Mutating a minibinder against a GntR family transcriptional regulator

The target is a GntR family transcriptional regulator from Bacillota.

Target sequence: MFDLDLRSRKPIYEQLVDKMKELIITDILKSDEQLPSVRTLAQQLTINPNTIQRAYRELEAEGYIYSIKGKGSFVSPASVKATSEKLNKVKEELVKLLSEAMYLGMTMEQLQQMLSEIEEAVKGGSNDD

Starting binder sequence: MSPEVRAEIERLERALAQAPDSAKAFVVLIMLAFYTDRHVRDGEDKRRAFRRFERIFAAWMAQ

A model of the two together, with the target as the first chain:
Amino acid sequence: MFDLDLRSRKPIYEQLVDKMKELIITDILKSDEQLPSVRTLAQQLTINPNTIQRAYRELEAEGYIYSIKGKGSFVSPASVKATSEKLNKVKEELVKLLSEAMYLGMTMEQLQQMLSEIEEAVKGGSNDD
Amino acid sequence: MSPEVRAEIERLERALAQAPDSAKAFVVLIMLAFYTDRHVRDGEDKRRAFRRFERIFAAWMAQ
Repeated sequence: MFDLDLRSRKPIYEQLVDKMKELIITDILKSDEQLPSVRTLAQQLTINPNTIQRAYRELEAEGYIYSIKGKGSFVSPASVKATSEKLNKVKEELVKLLSEAMYLGMTMEQLQQMLSEIEEAVKGGSNDD
Repeated sequence: MSPEVRAEIERLERALAQAPDSAKAFVVLIMLAFYTDRHVRDGEDKRRAFRRFERIFAAWMAQ
């Protein structure tokens, strides 16, 4: 268990879920890519296997990964990842964050640039400079 | 970005590139993502780092 936020109030499994979602959403971990087994990941990160199992179950419940009995866990295709209820929840959080950013001085031009960069990251997965 | 942070990111990037199997590559990728998010404050530097280790991971997977 290296370099987790020691001051974070979030449980370790939740920190793992958030980071893995980020990697999946940005297409760093690609659709149908196989994840390490719970045992292997727990061993290498030095984290309780139950914590890893909890994180994998949560990712599966939210649709970010799927399991094949006897084969393991895999990154879900993009078409499985979205539901209208989940999207609405994400939209509510986004409105809160953007409202605060604009209060603190973010301009519409900065927001438009940020949206363009997000679109590139989500659509392409990489940008070779 | 401080020299210490840069050095650690470079160490992890080398470990990713040289991973002996897919499980180790995945673990090092996770380590890189956590470390970068925690210690790189500038948003553009952070995005650049994520693009870099994405390229390394993709190259590893293509072998």

All structures and binding outcomes described here are computed predictions, not measurements.

The first design changes the binder's lysine 24 to alanine. This lysine, in helix 2, only grazes the target's Gln44. The mutation is predicted to diminish binding, so the starting sequence remains the baseline, the best design so far and the one each new design is built on and compared with. Ala24 makes no lasting contact with the target, while the binder's Asp37 now rests against target Lys19. These small shifts do not explain the loss.

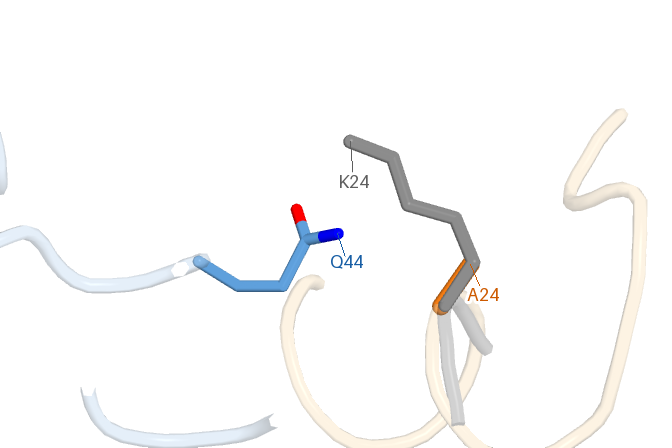
Lysine 24 to alanine beside target Gln44, with the old side chain in gray, the new one in orange and the target residue in blue. Here and below, any dashes link polar atoms that lie close in one sampled model; the text counts only contacts that most of the models share.

Further along helix 2, the next design changes valine 27 to isoleucine. The valine sits against the target's Gln44. The predicted effect is negative, and the valine stays. The variant cannot be placed reliably on the target, so there are no new contacts to read. Isoleucine is one carbon larger than valine, which suggests that room is limited here.

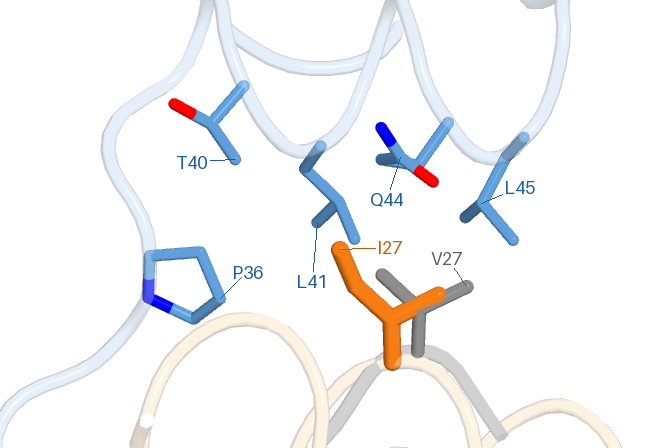
Valine 27 to isoleucine, with target Thr40, Leu41, Gln44 and Leu45.

The binder's Phe34, also in helix 2, nestles among the target's Leu4, Gln15, Leu16 and Lys19. Mutating phenylalanine 34 to asparagine is predicted to diminish binding sharply, and the baseline is unchanged. No dependable bound structure emerges. A short, polar amide is probably a poor substitute for a ring that covers leucines and the greasy stem of a lysine.

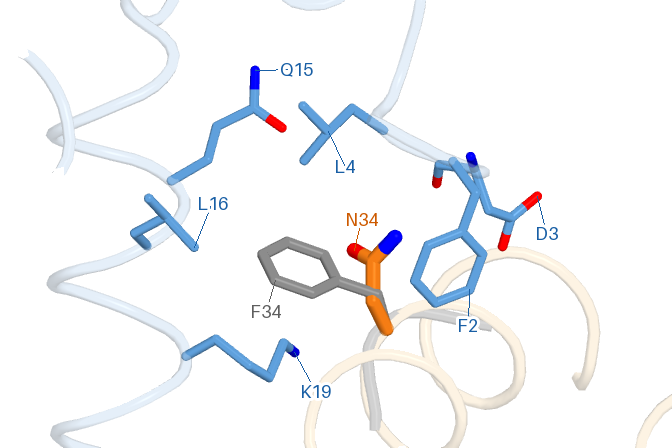
Phenylalanine 34 to asparagine, laid onto the earlier design's pose, with target Leu4, Gln15, Leu16 and Lys19.

Another design changes phenylalanine 34 to leucine, offering the same target patch an aliphatic side chain. The predicted effect is strongly negative, so Phe34 is kept. The binder's placement is again uncertain. Hydrophobic character alone seems insufficient, and the site may need the ring's size and flat shape.

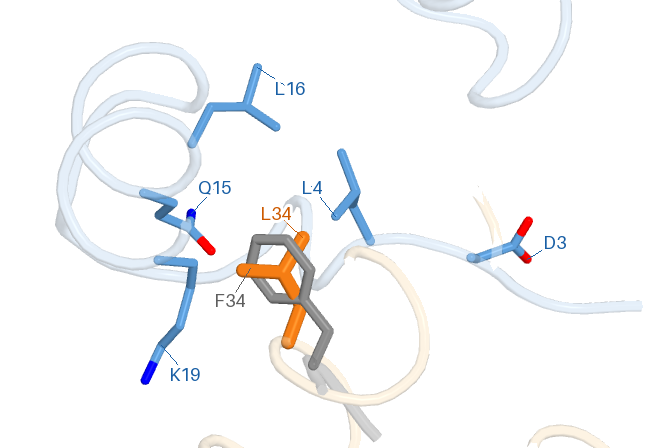
Phenylalanine 34 to leucine, with target Leu4, Gln15, Leu16 and Lys19.

In helix 3, the binder's Glu54 lies against the target's Ile28 and forms a salt bridge with its Lys30. Changing glutamate 54 to lysine reverses the charge. This is predicted to boost binding, and the design becomes the baseline. Lys54 still touches Ile28, forms a salt bridge with target Asp27 and donates a hydrogen bond to the backbone of target Gly124. These gains apparently outweigh both the like charge of nearby Lys30 and a lost contact between binder Met31 and target Leu45.

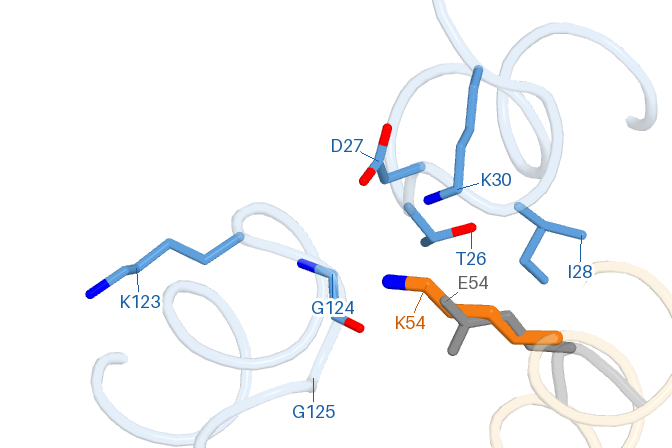
Glutamate 54 to lysine, with target Asp27, Ile28, Lys30 and Gly124.

On this baseline, the binder's Phe34 touches the target's Phe2 as well as Leu4, Gln15, Leu16 and Lys19. The next mutation is phenylalanine 34 to valine. Predicted binding falls steeply, and the mutation is dropped. There is no trustworthy pose to inspect, but a short, branched valine would likely leave much of the ring's space empty.

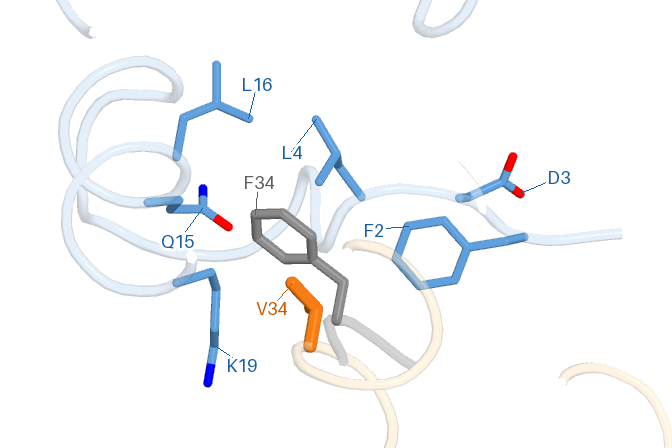
Phenylalanine 34 to valine, with target Phe2, Leu4, Gln15, Leu16 and Lys19.

One helical turn away, the binder's Asp37 makes a salt bridge with target Lys19 while sitting near the like charge of target Glu22. Changing aspartate 37 to leucine removes both the attraction and the repulsion. The predicted effect is strongly negative, and Asp37 stays. With no reliable structure for the variant, a reasonable guess is that pairing with Lys19 is worth more than relief from Glu22.

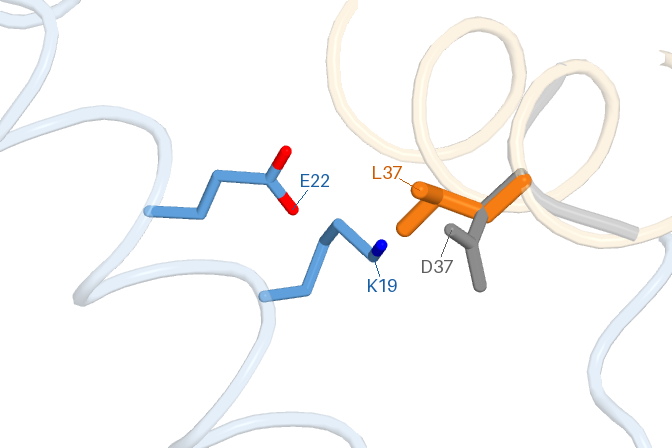
Aspartate 37 to leucine, laid onto the earlier design's pose, with target Lys19 and Glu22.

The next design changes alanine 58 to histidine, at a helix 3 position that has no consistent contact with the target. The predicted effect is positive, and His58 joins Lys54 in the baseline. The histidine hydrogen bonds to the backbone of target Asp27 and Ile28 and leans on target Lys30, while binder Phe57 picks up contact with target Glu33. A larger, polar side chain seems able to reach a loop that alanine cannot, and loops often leave backbone groups free for a partner.

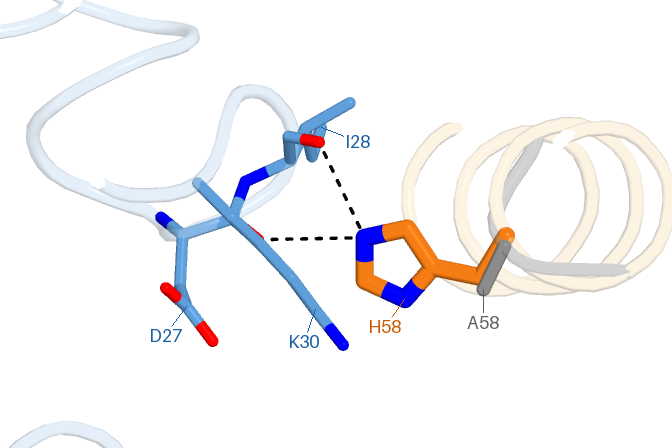
Alanine 58 to histidine, with target Asp27, Ile28 and Lys30.

Back in helix 2, the binder's Ile30 touches the target's Phe2. Mutating isoleucine 30 to leucine leaves predicted binding about the same, so the baseline keeps isoleucine. Leu30 brushes the target's Lys19, Met20, Leu23, Leu41 and Leu45. The two residues are equal in size and similarly greasy, and the light contacts may make up for the firmer one.

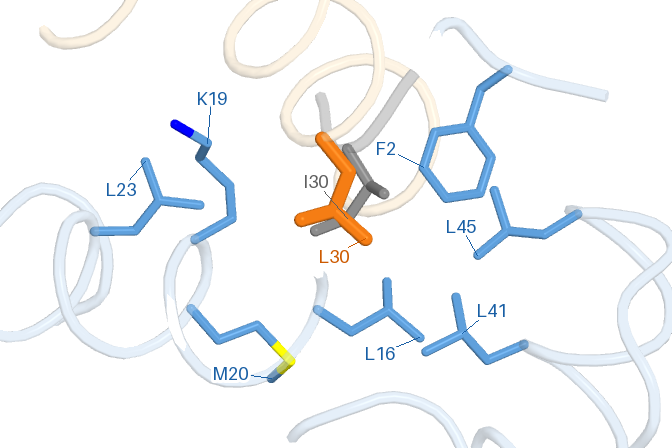
Isoleucine 30 to leucine, with target Phe2, Lys19, Met20, Leu23, Leu41 and Leu45.

Two helix 2 mutations come together next: alanine 23 to tyrosine and phenylalanine 26 to methionine. Ala23 skims the target's Pro36, Thr40 and Gln44, while Phe26 sits among its Met20, Leu29, Leu35, Pro36 and Leu41. The pair is predicted to diminish binding greatly, and neither is kept. The variant has no well-defined position on the target. Methionine may fill the hydrophobic pocket less well, or tyrosine may crowd its edge, but this design cannot separate the two.

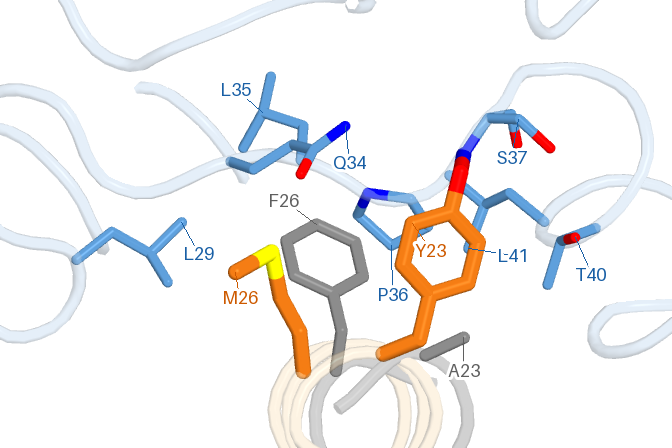
Alanine 23 to tyrosine and phenylalanine 26 to methionine, with target Leu29, Leu35, Pro36, Thr40 and Leu41.

The binder's Tyr35, in helix 2, rests on the target's Asp3. Changing tyrosine 35 to isoleucine has a negative predicted effect, and the baseline stands. Ile35 hardly reaches Asp3. The salt bridge from binder Arg38 to target Asp5 disappears, as does the contact from binder Met61 to target Glu33. The binder's Ile30, Lys46 and Phe50 gain contacts with the target's Leu45, Glu22 and Ile28, respectively, but these apparently do not compensate. The tyrosine may help hold the target's N-terminal loop in place.

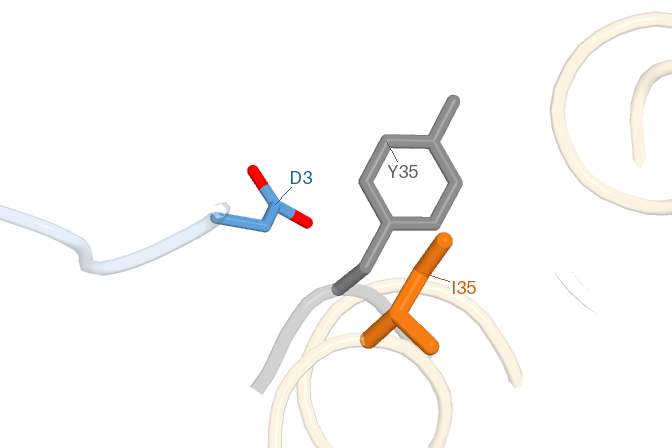
Tyrosine 35 to isoleucine, with target Asp3.

Returning to the binder lysine that grazes target Gln44, the next design changes lysine 24 to serine. Predicted binding is essentially unchanged, and Lys24 stays. Ser24 touches Gln44 just as lightly, and binder Glu44 now lies near the like charge of target Glu117. Since serine is tolerated, a missing positive charge is an unlikely explanation for the earlier alanine result, although the baselines differ.

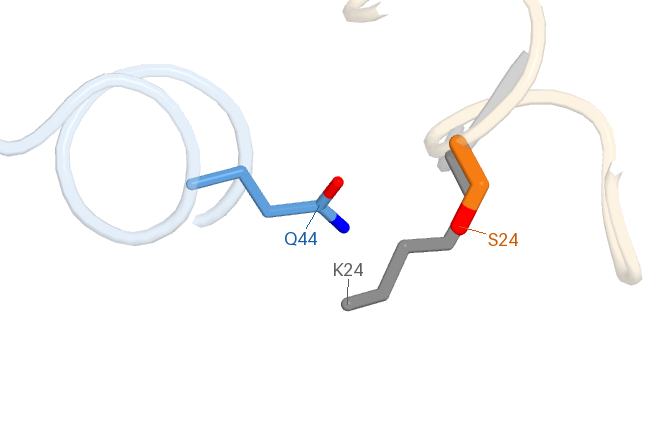
Lysine 24 to serine, with target Gln44.

The following design combines valine 27 to alanine in helix 2 with phenylalanine 57 to tyrosine in helix 3. In the baseline, Val27 contacts the target's Gln44 and Leu45, and Phe57 contacts its Leu29 and Glu33. Together the mutations are predicted to boost binding, and both are carried forward. Tyr57 keeps the ring's contacts and adds a hydrogen bond to Glu33. Ala27 still touches Gln44, while the binder's Ile30 and Met31 now settle against Leu45. The gain could come from the new hydroxyl, from a closer fit around the smaller residue, or from both.

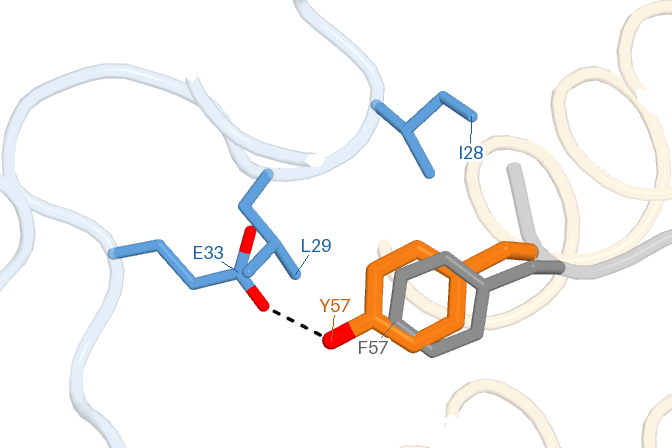
Phenylalanine 57 to tyrosine, with target Ile28, Leu29 and Glu33.

The binder's Arg47, in helix 3, lies against the target's Glu117 and forms a salt bridge with it. Changing arginine 47 to glutamate has a roughly neutral predicted effect and is not adopted. Glu47 has no persistent contact with the target. The lost salt bridge probably contributes little, as is common for charge pairs exposed to water.

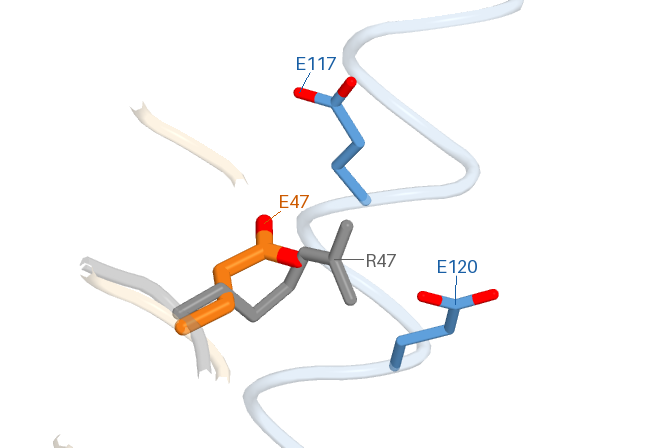
Arginine 47 to glutamate, with target Glu117 and Glu120.

A turn further along helix 3, a design changes phenylalanine 50 to isoleucine. The ring leans on the target's Glu22. Predicted binding hardly moves, and the baseline retains Phe50. Ile50 makes only glancing contact with target Ile28, and binder Asp37 is no longer close to Glu22. A ring resting on a charged side chain may have little to lose compared with one surrounded by hydrophobic groups.

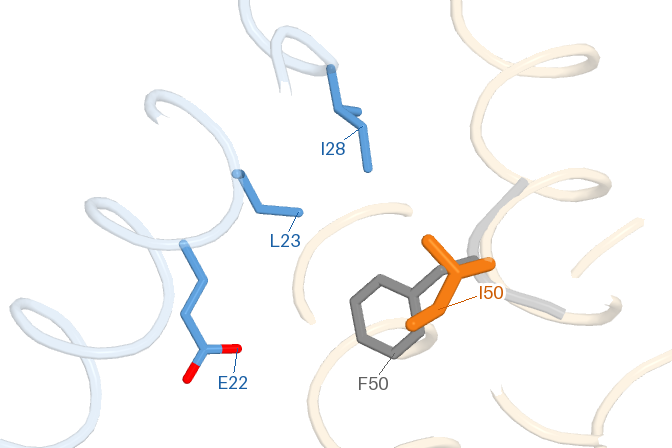
Phenylalanine 50 to isoleucine, with target Glu22, Leu23 and Ile28.

Next comes lysine 54 to methionine. In the current baseline, this binder lysine hydrogen bonds to the backbone of target Thr26 and Gly124 and lies against Ile28 and Gly124. No real change in binding is predicted, so lysine remains. Met54 keeps only the Ile28 contact. This suggests that the earlier gain at this position may owe more to removing glutamate, near the acidic target Asp27, than to lysine's own polar contacts.

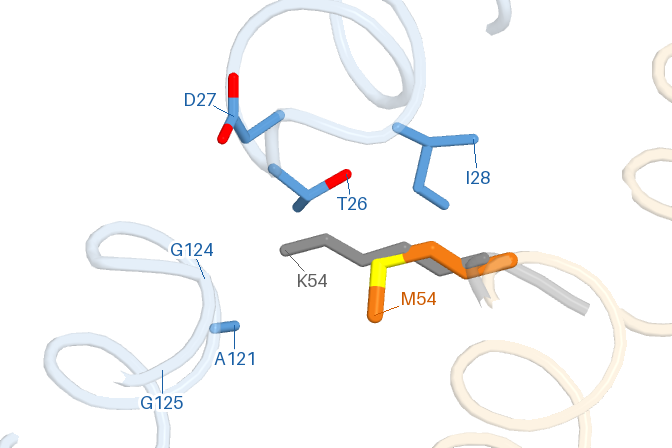
Lysine 54 to methionine, with target Thr26, Asp27, Ile28 and Gly124.

Another design pairs alanine 27 to serine with phenylalanine 50 to isoleucine. The old binder residues touch the target's Gln44 and Glu22, respectively. The predicted effect is neutral, and neither mutation is kept. Ser27 stays against Gln44 and adds a hydrogen bond to it, Ile50 again grazes target Ile28, and binder Ala33 gains contact with target Leu23. Because Ile50 is also neutral alone, serine appears about as suitable as alanine. Its hydrogen bond may simply replace one with water.

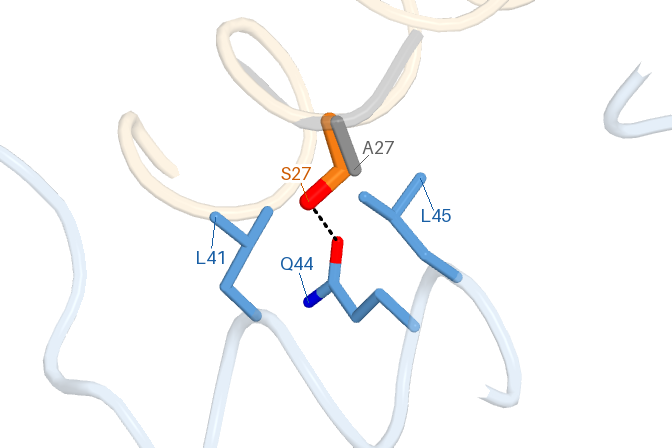
Alanine 27 to serine, with target Leu41, Gln44 and Leu45.

The binder's Arg38, in helix 2, touches target Asp3 and forms a salt bridge with target Asp5, while its Phe53, in helix 3, just reaches target Ile28. Changing arginine 38 to lysine and phenylalanine 53 to tyrosine leaves predicted binding about level, and the baseline holds. Lys38 makes its salt bridge with Asp3 instead, Tyr53 has no stable target contact, and packing shifts elsewhere along both helices. Either positive residue seems able to find a partner in this acidic loop, though the lysine is not tested alone.

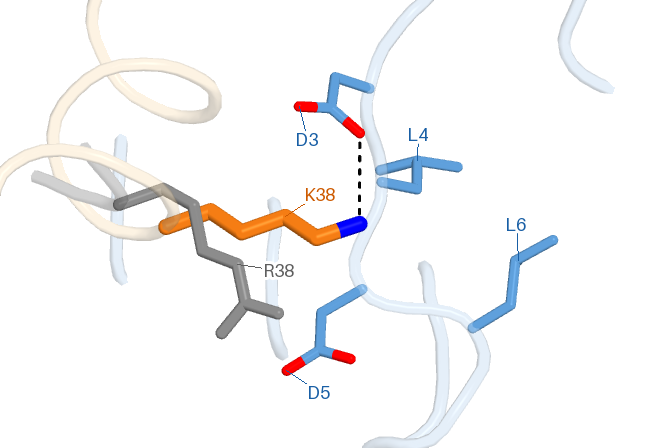
Arginine 38 to lysine, with target Asp3 and Asp5.

The best design overall carries valine 27 to alanine, glutamate 54 to lysine, phenylalanine 57 to tyrosine and alanine 58 to histidine. Together these mutations are predicted to boost binding greatly over the start, and the interface is modelled with confidence.

Final binder sequence: MSPEVRAEIERLERALAQAPDSAKAFAVLIMLAFYTDRHVRDGEDKRRAFRRFKRIYHAWMAQ

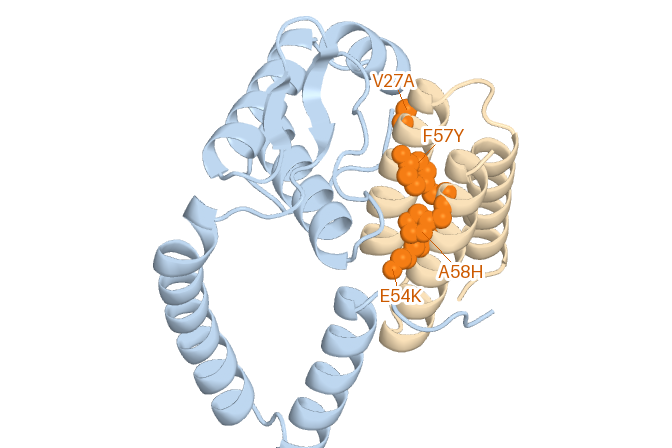
The whole final complex, with the target in pale blue, the binder in pale orange and the side chains that differ from the start as orange spheres.

The predictions favor a binder whose helix 2 sets aromatic rings into the target's hydrophobic patches. The clearest case is binder Phe34, against target Phe2, Leu4 and Leu16, where asparagine, leucine and valine all fare far worse. Binder Phe26 fills the pocket around target Met20, Leu29 and Leu41 and also looks worth keeping, although it is only changed alongside position 23. Around these rings, the predictions favor an aspartate at binder position 37 for target Lys19, a tyrosine at 35 for target Asp3, and probably a small residue such as alanine or serine at 27. Arginine and lysine both appear acceptable at 38.

On helix 3, the predictions favor side chains that both pack and hydrogen bond along the target loop from Asp27 to Glu33: histidine at binder position 58 and, in combination with Ala27, tyrosine at 57. Position 54 suits a long side chain without a negative charge, such as lysine or methionine, lying against target Ile28. Binder positions 30, 47 and 50 tolerate the substitutions tried. The changes to avoid in the binder are a smaller, nonaromatic residue at 34, leucine at 37, isoleucine at 27 or 35, glutamate at 54, alanine at 24, and tyrosine at 23 combined with methionine at 26.